# Fitting a minibinder to the strand and helix of YbgC

A histidine sits at the start of a helix in the acyl-CoA thioester hydrolase YbgC, offering a ring that can both form hydrogen bonds and lie against nonpolar side chains. Our 66-residue starting minibinder gathers several residues around it, pairs one of its strands with a nearby target strand, and lays its helix across the mostly hydrophobic surface alongside.

Target sequence: MSQVVSCDTEIRVRYAETDRMGLLHHANYAIYFEAGRTELLRSRGESYREIEDSGFFLVIVNLECKFRQPARYDDLLTLRTSVARVTHVKIVHEYKLMRDGVLLAEGTTTLACVDRDGRPQALPDTLR

Starting binder: GERSRLYGRVVSMRASFREENGKYILRVIYIYRDGDDYVEEIEVYIVVADLKSFFEEFLRVLRRFR

Here is the predicted structure of the unmutated complex.
């Protein structure tokens, strides 16, 4: 196991991401999680585009999110993304979404890998 | 009141898939709370043709709910 890596991503909540009460809509948390794991991979000097160019396509097979306190329009958030577990076939990320050190939401995603035809395959070696 | 509804309407969400008869079934579960008044669980089932479209279909489901 090479290492467990985490990355903090700064996110400013945009008006278009909120409901009429000014609260971040739950669908956008999944998009924030994607941004977080993308930046985590970039912080290691890699990219999902390069991985996909090599014929490996990571797909979400599980997502969980627990909402503790709301995020609001114009909040400045810190999203901490970390690798929680890696197997030969799946990678699990954990997410903590914070505002000024206060945990607003937390979650996980499980990614599996498919080839260009959508058939399951092992993760690329660079992610293991 | 319903602090979760005031701040986001959903207290937790889960999405997963299972394979059935050569098809993928996307299951989305919402847990919706209003303080201690009630808990509501909403389940949505969608047939997805392949795993690569899973995330896009998942986002479409999420956006249907307030």
């Amino acid at each position: 196991m090479s290492q467990v890596v985490s990355c903090d991503t700064e996110i400013r909540v945009r008006y278009a991401e909120t409901d009429r009460m000014g609260l971040l809509h739950h669908a956008n948390y999944a998009i924030y999680f994607e941004a977080g794991r993308t930046e985590l991979l970039r912080s290691r000097g890699e990219s999902y585009r390069e991985i996909e160019d090599s014929g490996f396509f990571l797909v979400i097979v599980n997502l969980e999110c627990k909402f503790r306190q709301p995020a609001r329009y114009d909040d400045l958030l810190t999203l901490r993304t970390s690798v929680a577990r890696v197997t030969h076939v799946k990678i699990v990320h954990e997410y903590k979404l914070m505002r000024d050190g206060v945990l607003l939401a937390e979650g996980t995603t499980t990614l599996a890998c498919v080839d260009r035809d959508g058939r399951p395959q092992a993760l690329p070696d660079t992610l293991r | 009141g319903e602090r979760s509804r005031l701040y986001g309407r959903v207290v937790s969400m889960r999405a997963s898939f299972r394979e059935e008869n050569g098809k993928y079934i996307l299951r989305v579960i919402y847990i919706y709370r209003d303080g201690d008044d009630y808990v509501e669980e909403i389940e949505v089932y969608i047939v997805v043709a392949d795993l690569k479209s899973f995330f896009e279909e998942f986002l479409r489901v999420l956006r249907r709910f307030r």

That histidine is the target's H26. All structures and binding changes here are predictions of a computational model, not experimental observations. Each round makes one or more substitutions in the baseline, the best binder up to that point.

## The loops flanking the binder's helix

Round 1 combines K52R and R66Q, which improve predicted binding over the starting design. The binder's K52 rests against target F57, whereas R52 finds no lasting partner. At the binder's tail, R66 only grazes target H25 and H26, while Q66 settles against H25. The tail may account for the gain, but the two effects cannot be separated. Both substitutions enter the baseline.

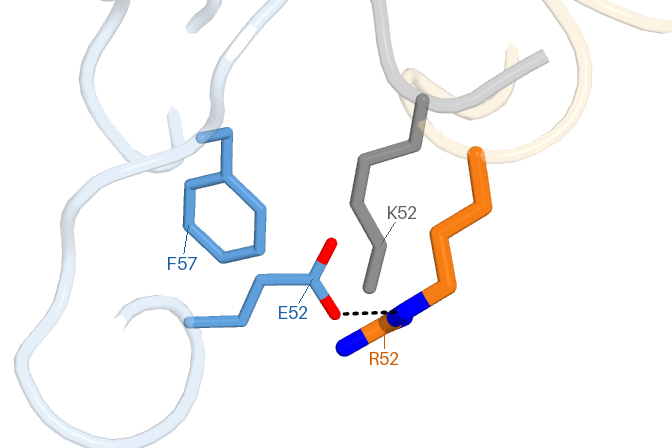
K52R near target E52 and F57, with the old side chain in gray, the new one in orange and target residues in blue. Dashes in these pictures mark polar contacts in a single prediction; the text goes by what most predictions agree on, which may be fewer bonds.

## The paired strand and the helix face

With R9H and R14W installed in round 2, the design is expected to be an inferior binder. Both sit in the binder's first strand, where R9 brushes target L23 and R14 lies against target E64. Tryptophan removes a positive charge beside that acidic residue, a plausible cost, though the variant cannot be placed reliably enough to tell.

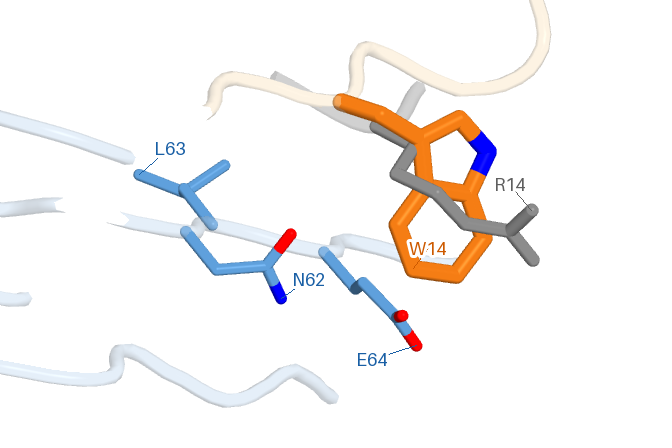
R14W beside target N62, L63 and E64.

In round 3, V10K and L62M greatly weaken modelled binding. In the baseline, strand residue V10 touches target F67, and helix residue L62 meets target A27 while its backbone hydrogen-bonds to H26. A charge beside the aromatic ring or a more flexible side chain on the helix could be responsible, but the new contacts are uncertain.

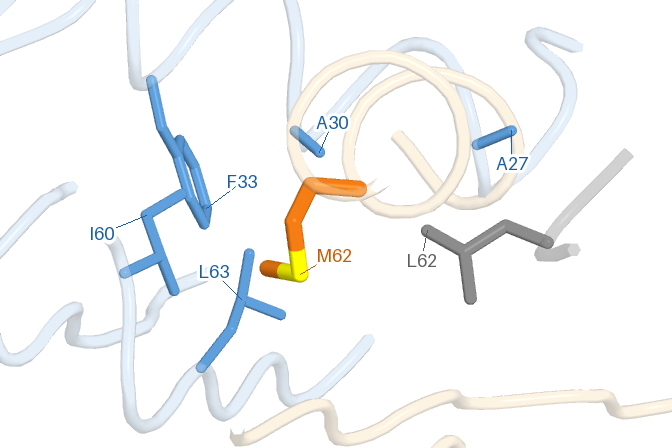
L62M among target A27, A30 and L63.

Judged against the baseline, F55E in round 4 confers diminished predicted binding. From the binder's helix, F55 covers target A30, E34 and I60. The glutamate forms a salt bridge with target R37, but also brings its negative charge close to E34. The new ion pair apparently cannot repay that repulsion and the lost nonpolar packing.

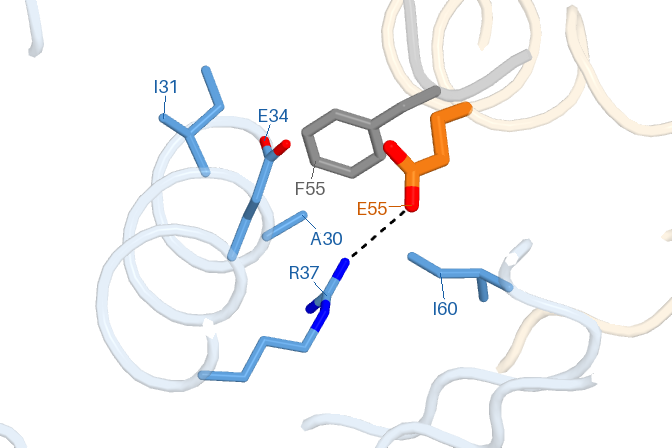
F55E with target A30, E34, R37 and I60.

Round 5 installs L51W and F55L, and the model predicts a poorer binder. The binder's loop residue L51 normally nestles against target F57 and V114. Tryptophan adds bulk there, while leucine offers less surface to the patch under the binder's F55. Either could spoil the fit, and the variant has no dependable bound structure to tell us which.

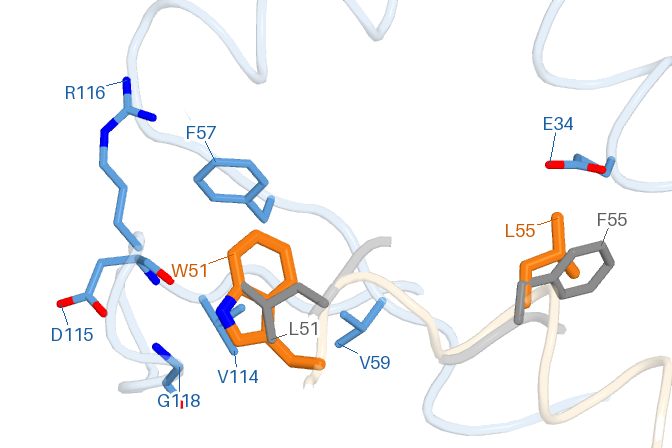
L51W and F55L near target E34, F57, V59 and V114.

What R14Y and F17D do to predicted binding in round 6 is weaken it sharply. The binder again gives up its arginine beside target E64. It also loses the ring of F17, a strand residue that leans on target V61 and pairs with its backbone. The new arrangement is unresolved, but aspartate is generally a poor strand former and an unlikely partner for valine.

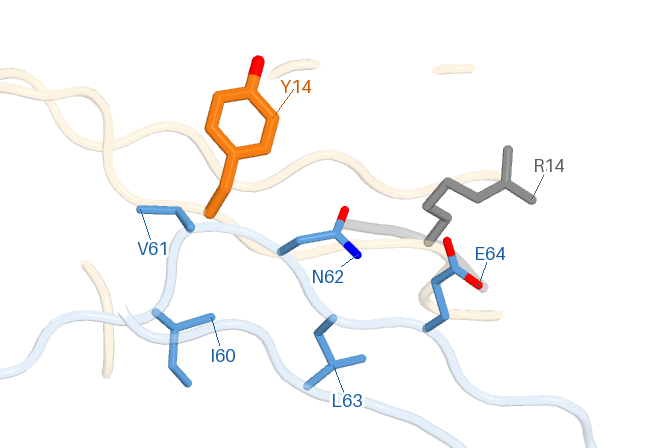
R14Y alongside the target strand from I60 to E64.

Round 7 brings R9N, A15M and F55L, which confer much lower computed binding than the baseline. The binder's R9 has little contact to lose, but its A15 pairs backbone to backbone with target L63, where methionine may crowd the strands. The ring at binder position 55 also goes again. With no trustworthy placement for the variant, the blame cannot be divided.

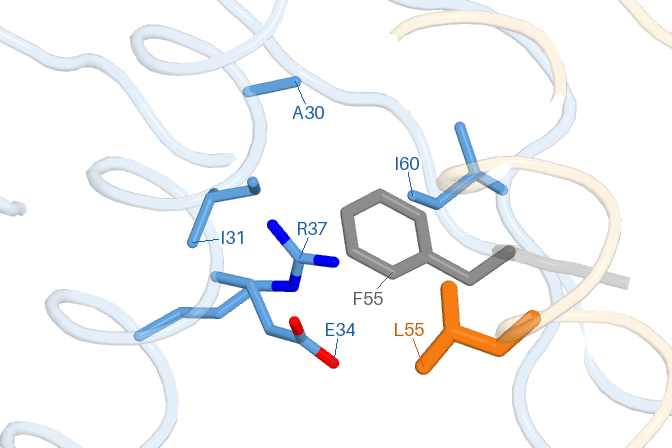
F55L facing target A30, I31, E34 and I60.

With M13A alone in round 8, the design is predicted to be a far inferior binder. The binder's M13 hydrogen-bonds to the backbone of target C65 and extends its side chain among H26, L63, C65 and F67. Alanine could make the same backbone bond, yet the model no longer settles on a bound arrangement. This suggests that strand pairing needs the support of a side chain filling that hydrophobic space.

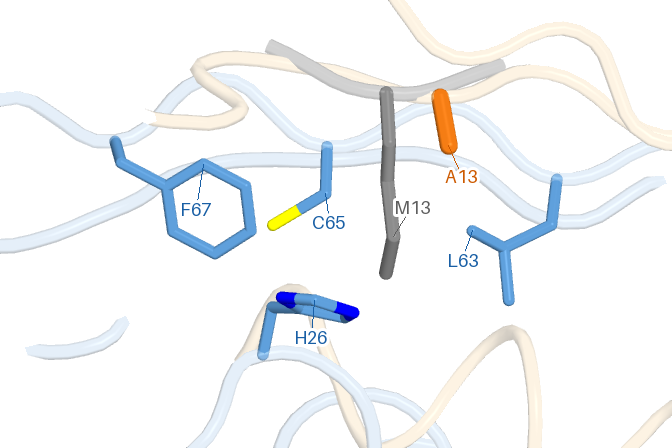
M13A amid target H26, L63, C65 and F67.

## Around the target's histidine

In round 9, Y30F strengthens predicted binding. From the binder's second strand, Y30 both touches target H26 and hydrogen-bonds to it. Phenylalanine keeps the ring contact and drops the bond. One reading is that the hydroxyl costs more to pull out of water than its hydrogen bond returns. F30 joins the baseline.

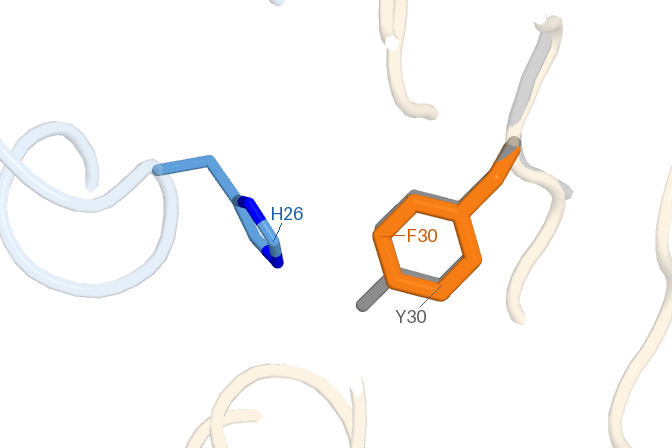
Y30F next to target H26.

Against this baseline, Y7F, L62F and R63Y in round 10 confer greatly diminished binding in the model. The binder's loop residue Y7 contacts target L23, F67, Q69 and P70 and hydrogen-bonds to Y29. On the binder's helix, L62 sits against target H26 and A27, while R63 only skims the surface. Losing the tyrosine hydroxyl or forcing larger rings toward the target helix might explain the drop, but the variant's geometry is unclear.

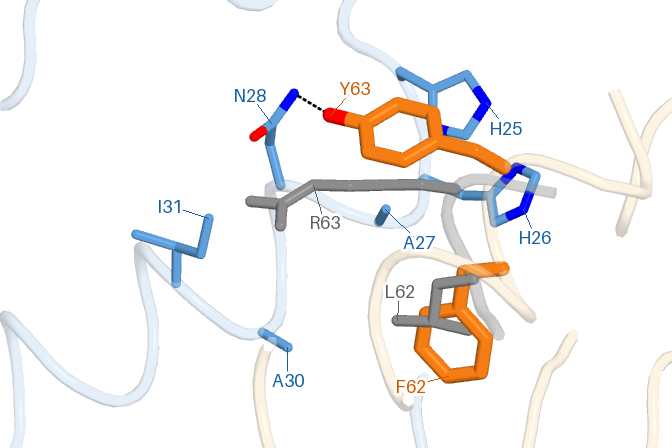
L62F and R63Y near target H25, H26, A27 and I31.

With F30Y and F65I installed in round 11, the expected result is a weaker binder. The binder's Y30 regains its hydrogen bond to target H26. In the tail, binder F65 makes backbone hydrogen bonds to target H25 and H26, whereas I65 simply touches H26. The result agrees with round 9, although the tail may contribute too.

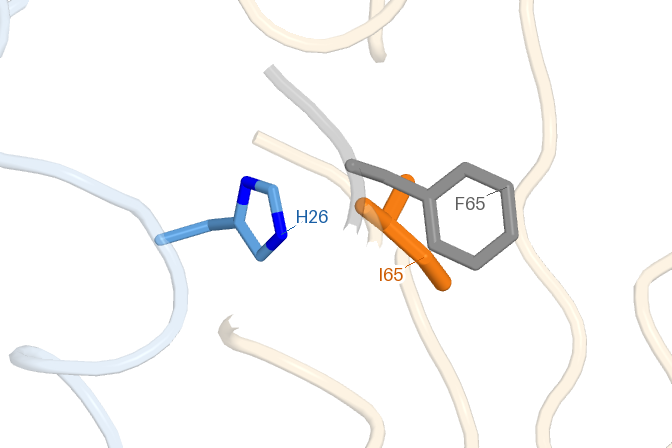
F65I beside target H26.

Round 12 pairs V11L with L62V, and their predicted effect is to strengthen binding. Binder position 11 keeps its backbone pairing with target F67. The binder's V62 retains the backbone bond to target H26 and the contact with A27, but no longer presses against the histidine. A smaller side chain may suit this spot, though neither substitution is tested alone. Both are carried forward.

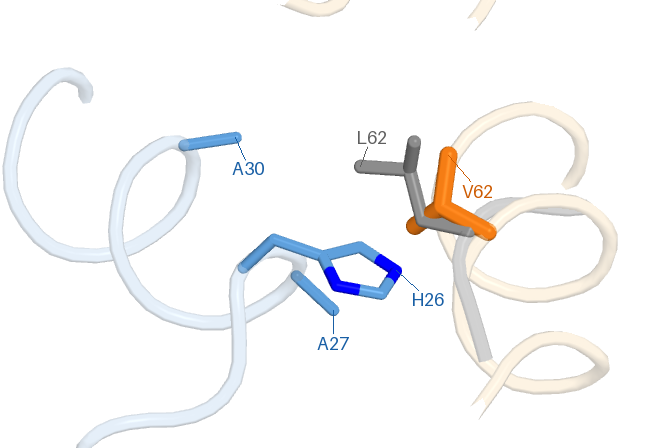
L62V with target H26, A27 and A30.

## Along the strand to the neighboring loop

Compared with the baseline, V10I in round 13 confers essentially no change in predicted binding. The longer side chain still meets target F67 and now reaches H26, while the binder's F30 loses its contact with that histidine. One contact seems to replace another, and the baseline keeps valine.

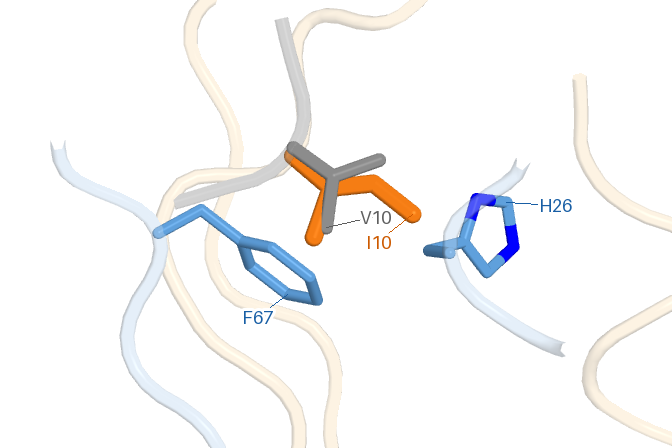
V10I near target H26 and F67.

With V10Y, A15H and F65T in round 14, the design is modelled as a much poorer binder. Bulky rings replace small binder side chains beside target F67 and L63, and threonine replaces a tail residue whose backbone bonds to target H25. The new contacts cannot be read with confidence. As in round 7, crowding at binder position 15 is one candidate among several.

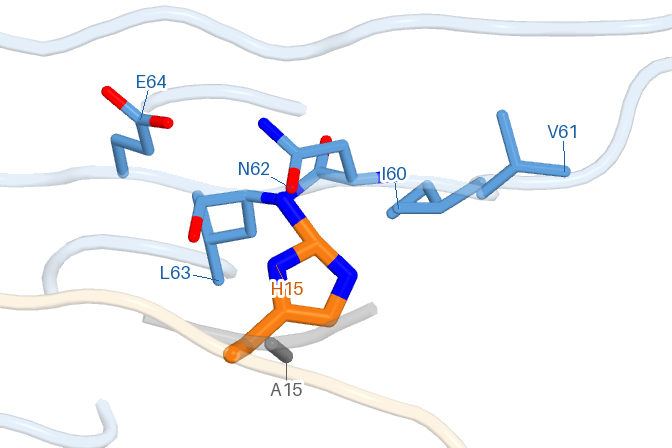
A15H alongside target V61, N62 and L63.

In round 15, M13I and F17L leave computed binding about as it is. The binder's I13 keeps the backbone bond to target C65 and the contacts with H26 and F67, but loses the packing against C65. Its L17 bonds to the backbone of target V61, in place of the side-chain contact made by F17. Elsewhere, binder F54 and L59 reach target L63 and A27 respectively, while binder F30 leaves target H26. Gains and losses appear to cancel, and the baseline stands.

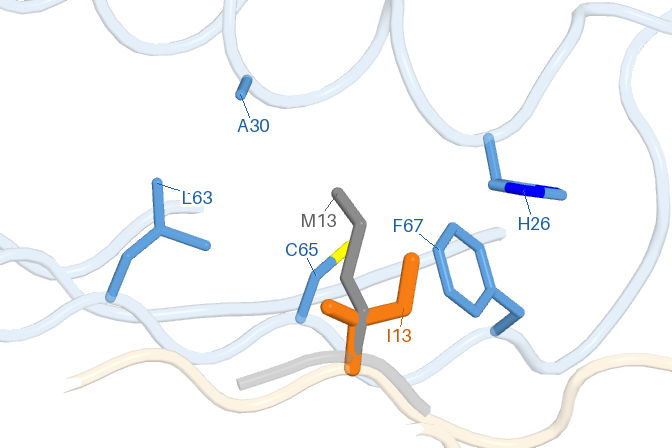
M13I among target H26, L63, C65 and F67.

Round 16 combines M13I, L51R and R52F, which confer improved predicted binding over the baseline. The binder's I13 behaves as before, but its loop engages the target differently. L51 had touched target V59 and V114, whereas R51 hydrogen-bonds to the backbone of target G118 and lies along P120. The binder's F52, replacing an arginine that hardly reached target V59, fits against F57, V59, V114 and G118, a largely nonpolar patch well suited to an aromatic ring.

Meanwhile, binder Q66 gains contact with target H25 and H26, as binder F30 loses its contact with H26 and F65 its backbone bond to H25. All three substitutions enter the baseline.

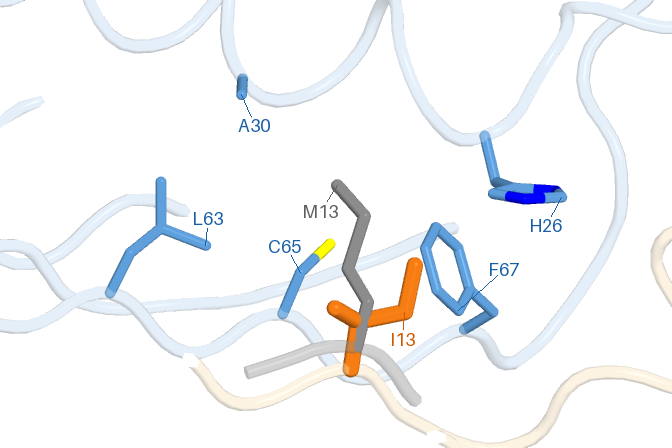
M13I with target H26, A30, C65 and F67.

With F17L installed alone in round 17, the design is predicted to be a superior binder. Leucine keeps the backbone bond to target V61 but gives up the side-chain contact. The binder's F54 now reaches target V61 and L63, and its F55 meets target E34, so the smaller residue may let the helix settle closer. L17 is kept.

This design differs from the round 15 variant only by L51R and R52F. That comparison points to a predicted benefit from the loop pair, without separating its members.

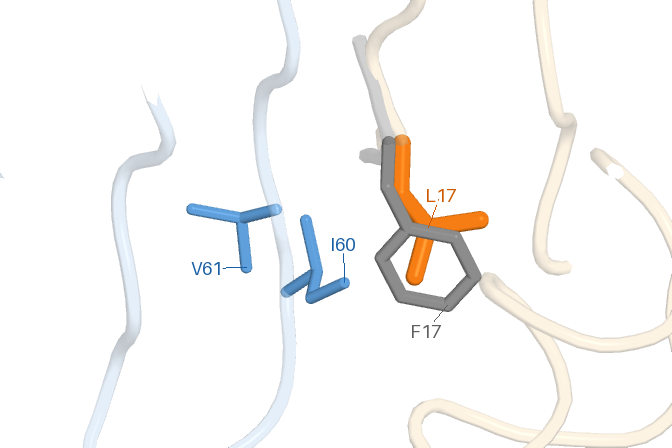
F17L beside target I60 and V61.

What R14K and D50S do to modelled binding in round 18 is leave it roughly unchanged. Lysine lies against target E64 as arginine did, preserving the positive charge. Binder loop position 50 has no persistent target contact with either residue. Neither substitution is adopted.

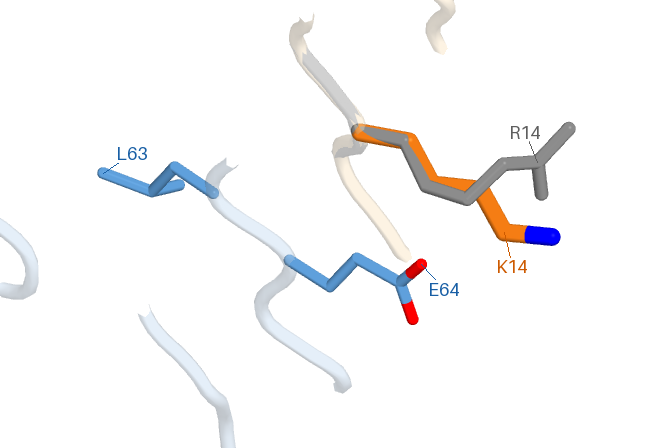
R14K next to target L63 and E64.

## The interface as a whole

The best design is the one from round 17, which is predicted to bind far better than the start and has a confidently modelled interface. Its net substitutions are V11L, M13I, F17L, Y30F, L51R, K52F, L62V and R66Q.

Final binder: GERSRLYGRVLSIRASLREENGKYILRVIFIYRDGDDYVEEIEVYIVVADRFSFFEEFLRVVRRFQ

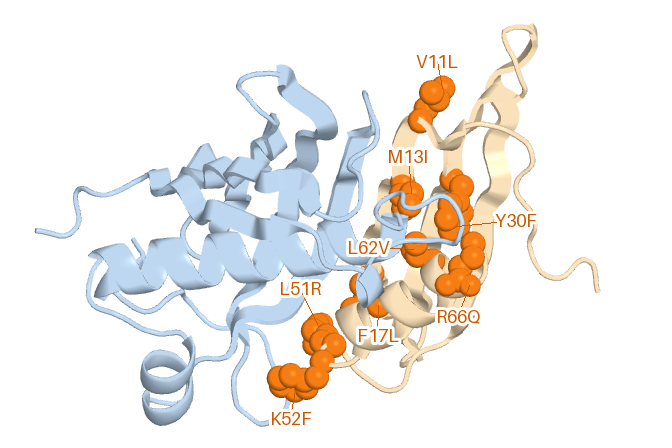
The final complex, with the target in pale blue, the binder in pale orange and side chains that differ from the start as orange spheres.

The predictions favor a binder strand whose positions 11, 13, 15 and 17 pair with the backbone of target F67, C65, L63 and V61. Binder position 13 needs a substantial hydrophobic side chain, such as methionine or isoleucine, and leucine suits 17 in the final setting. Valine or isoleucine serves at 10, and arginine or lysine at 14, opposite target E64. Alanine is the safest choice at 15, although larger residues appear only alongside other substitutions.

On the binder's helix, the model favors a nonpolar face: phenylalanines at 54, 55 and 58 and leucine at 59, covering target A27, A30, I31, I60, V61 and L63. Near target H26, it prefers phenylalanine to tyrosine at binder position 30, and favors valine at 62 when paired with leucine at 11. In the binder's loop, it favors R51 and F52 together, one reaching the backbone of target G118 and the other covering target F57, V59 and V114.

The clearest things to avoid are cutting binder position 13 down to alanine and placing a negative charge at 55, beside target E34. An added hydrogen bond or salt bridge is no guarantee of better predicted binding here, especially when it costs hydrophobic packing.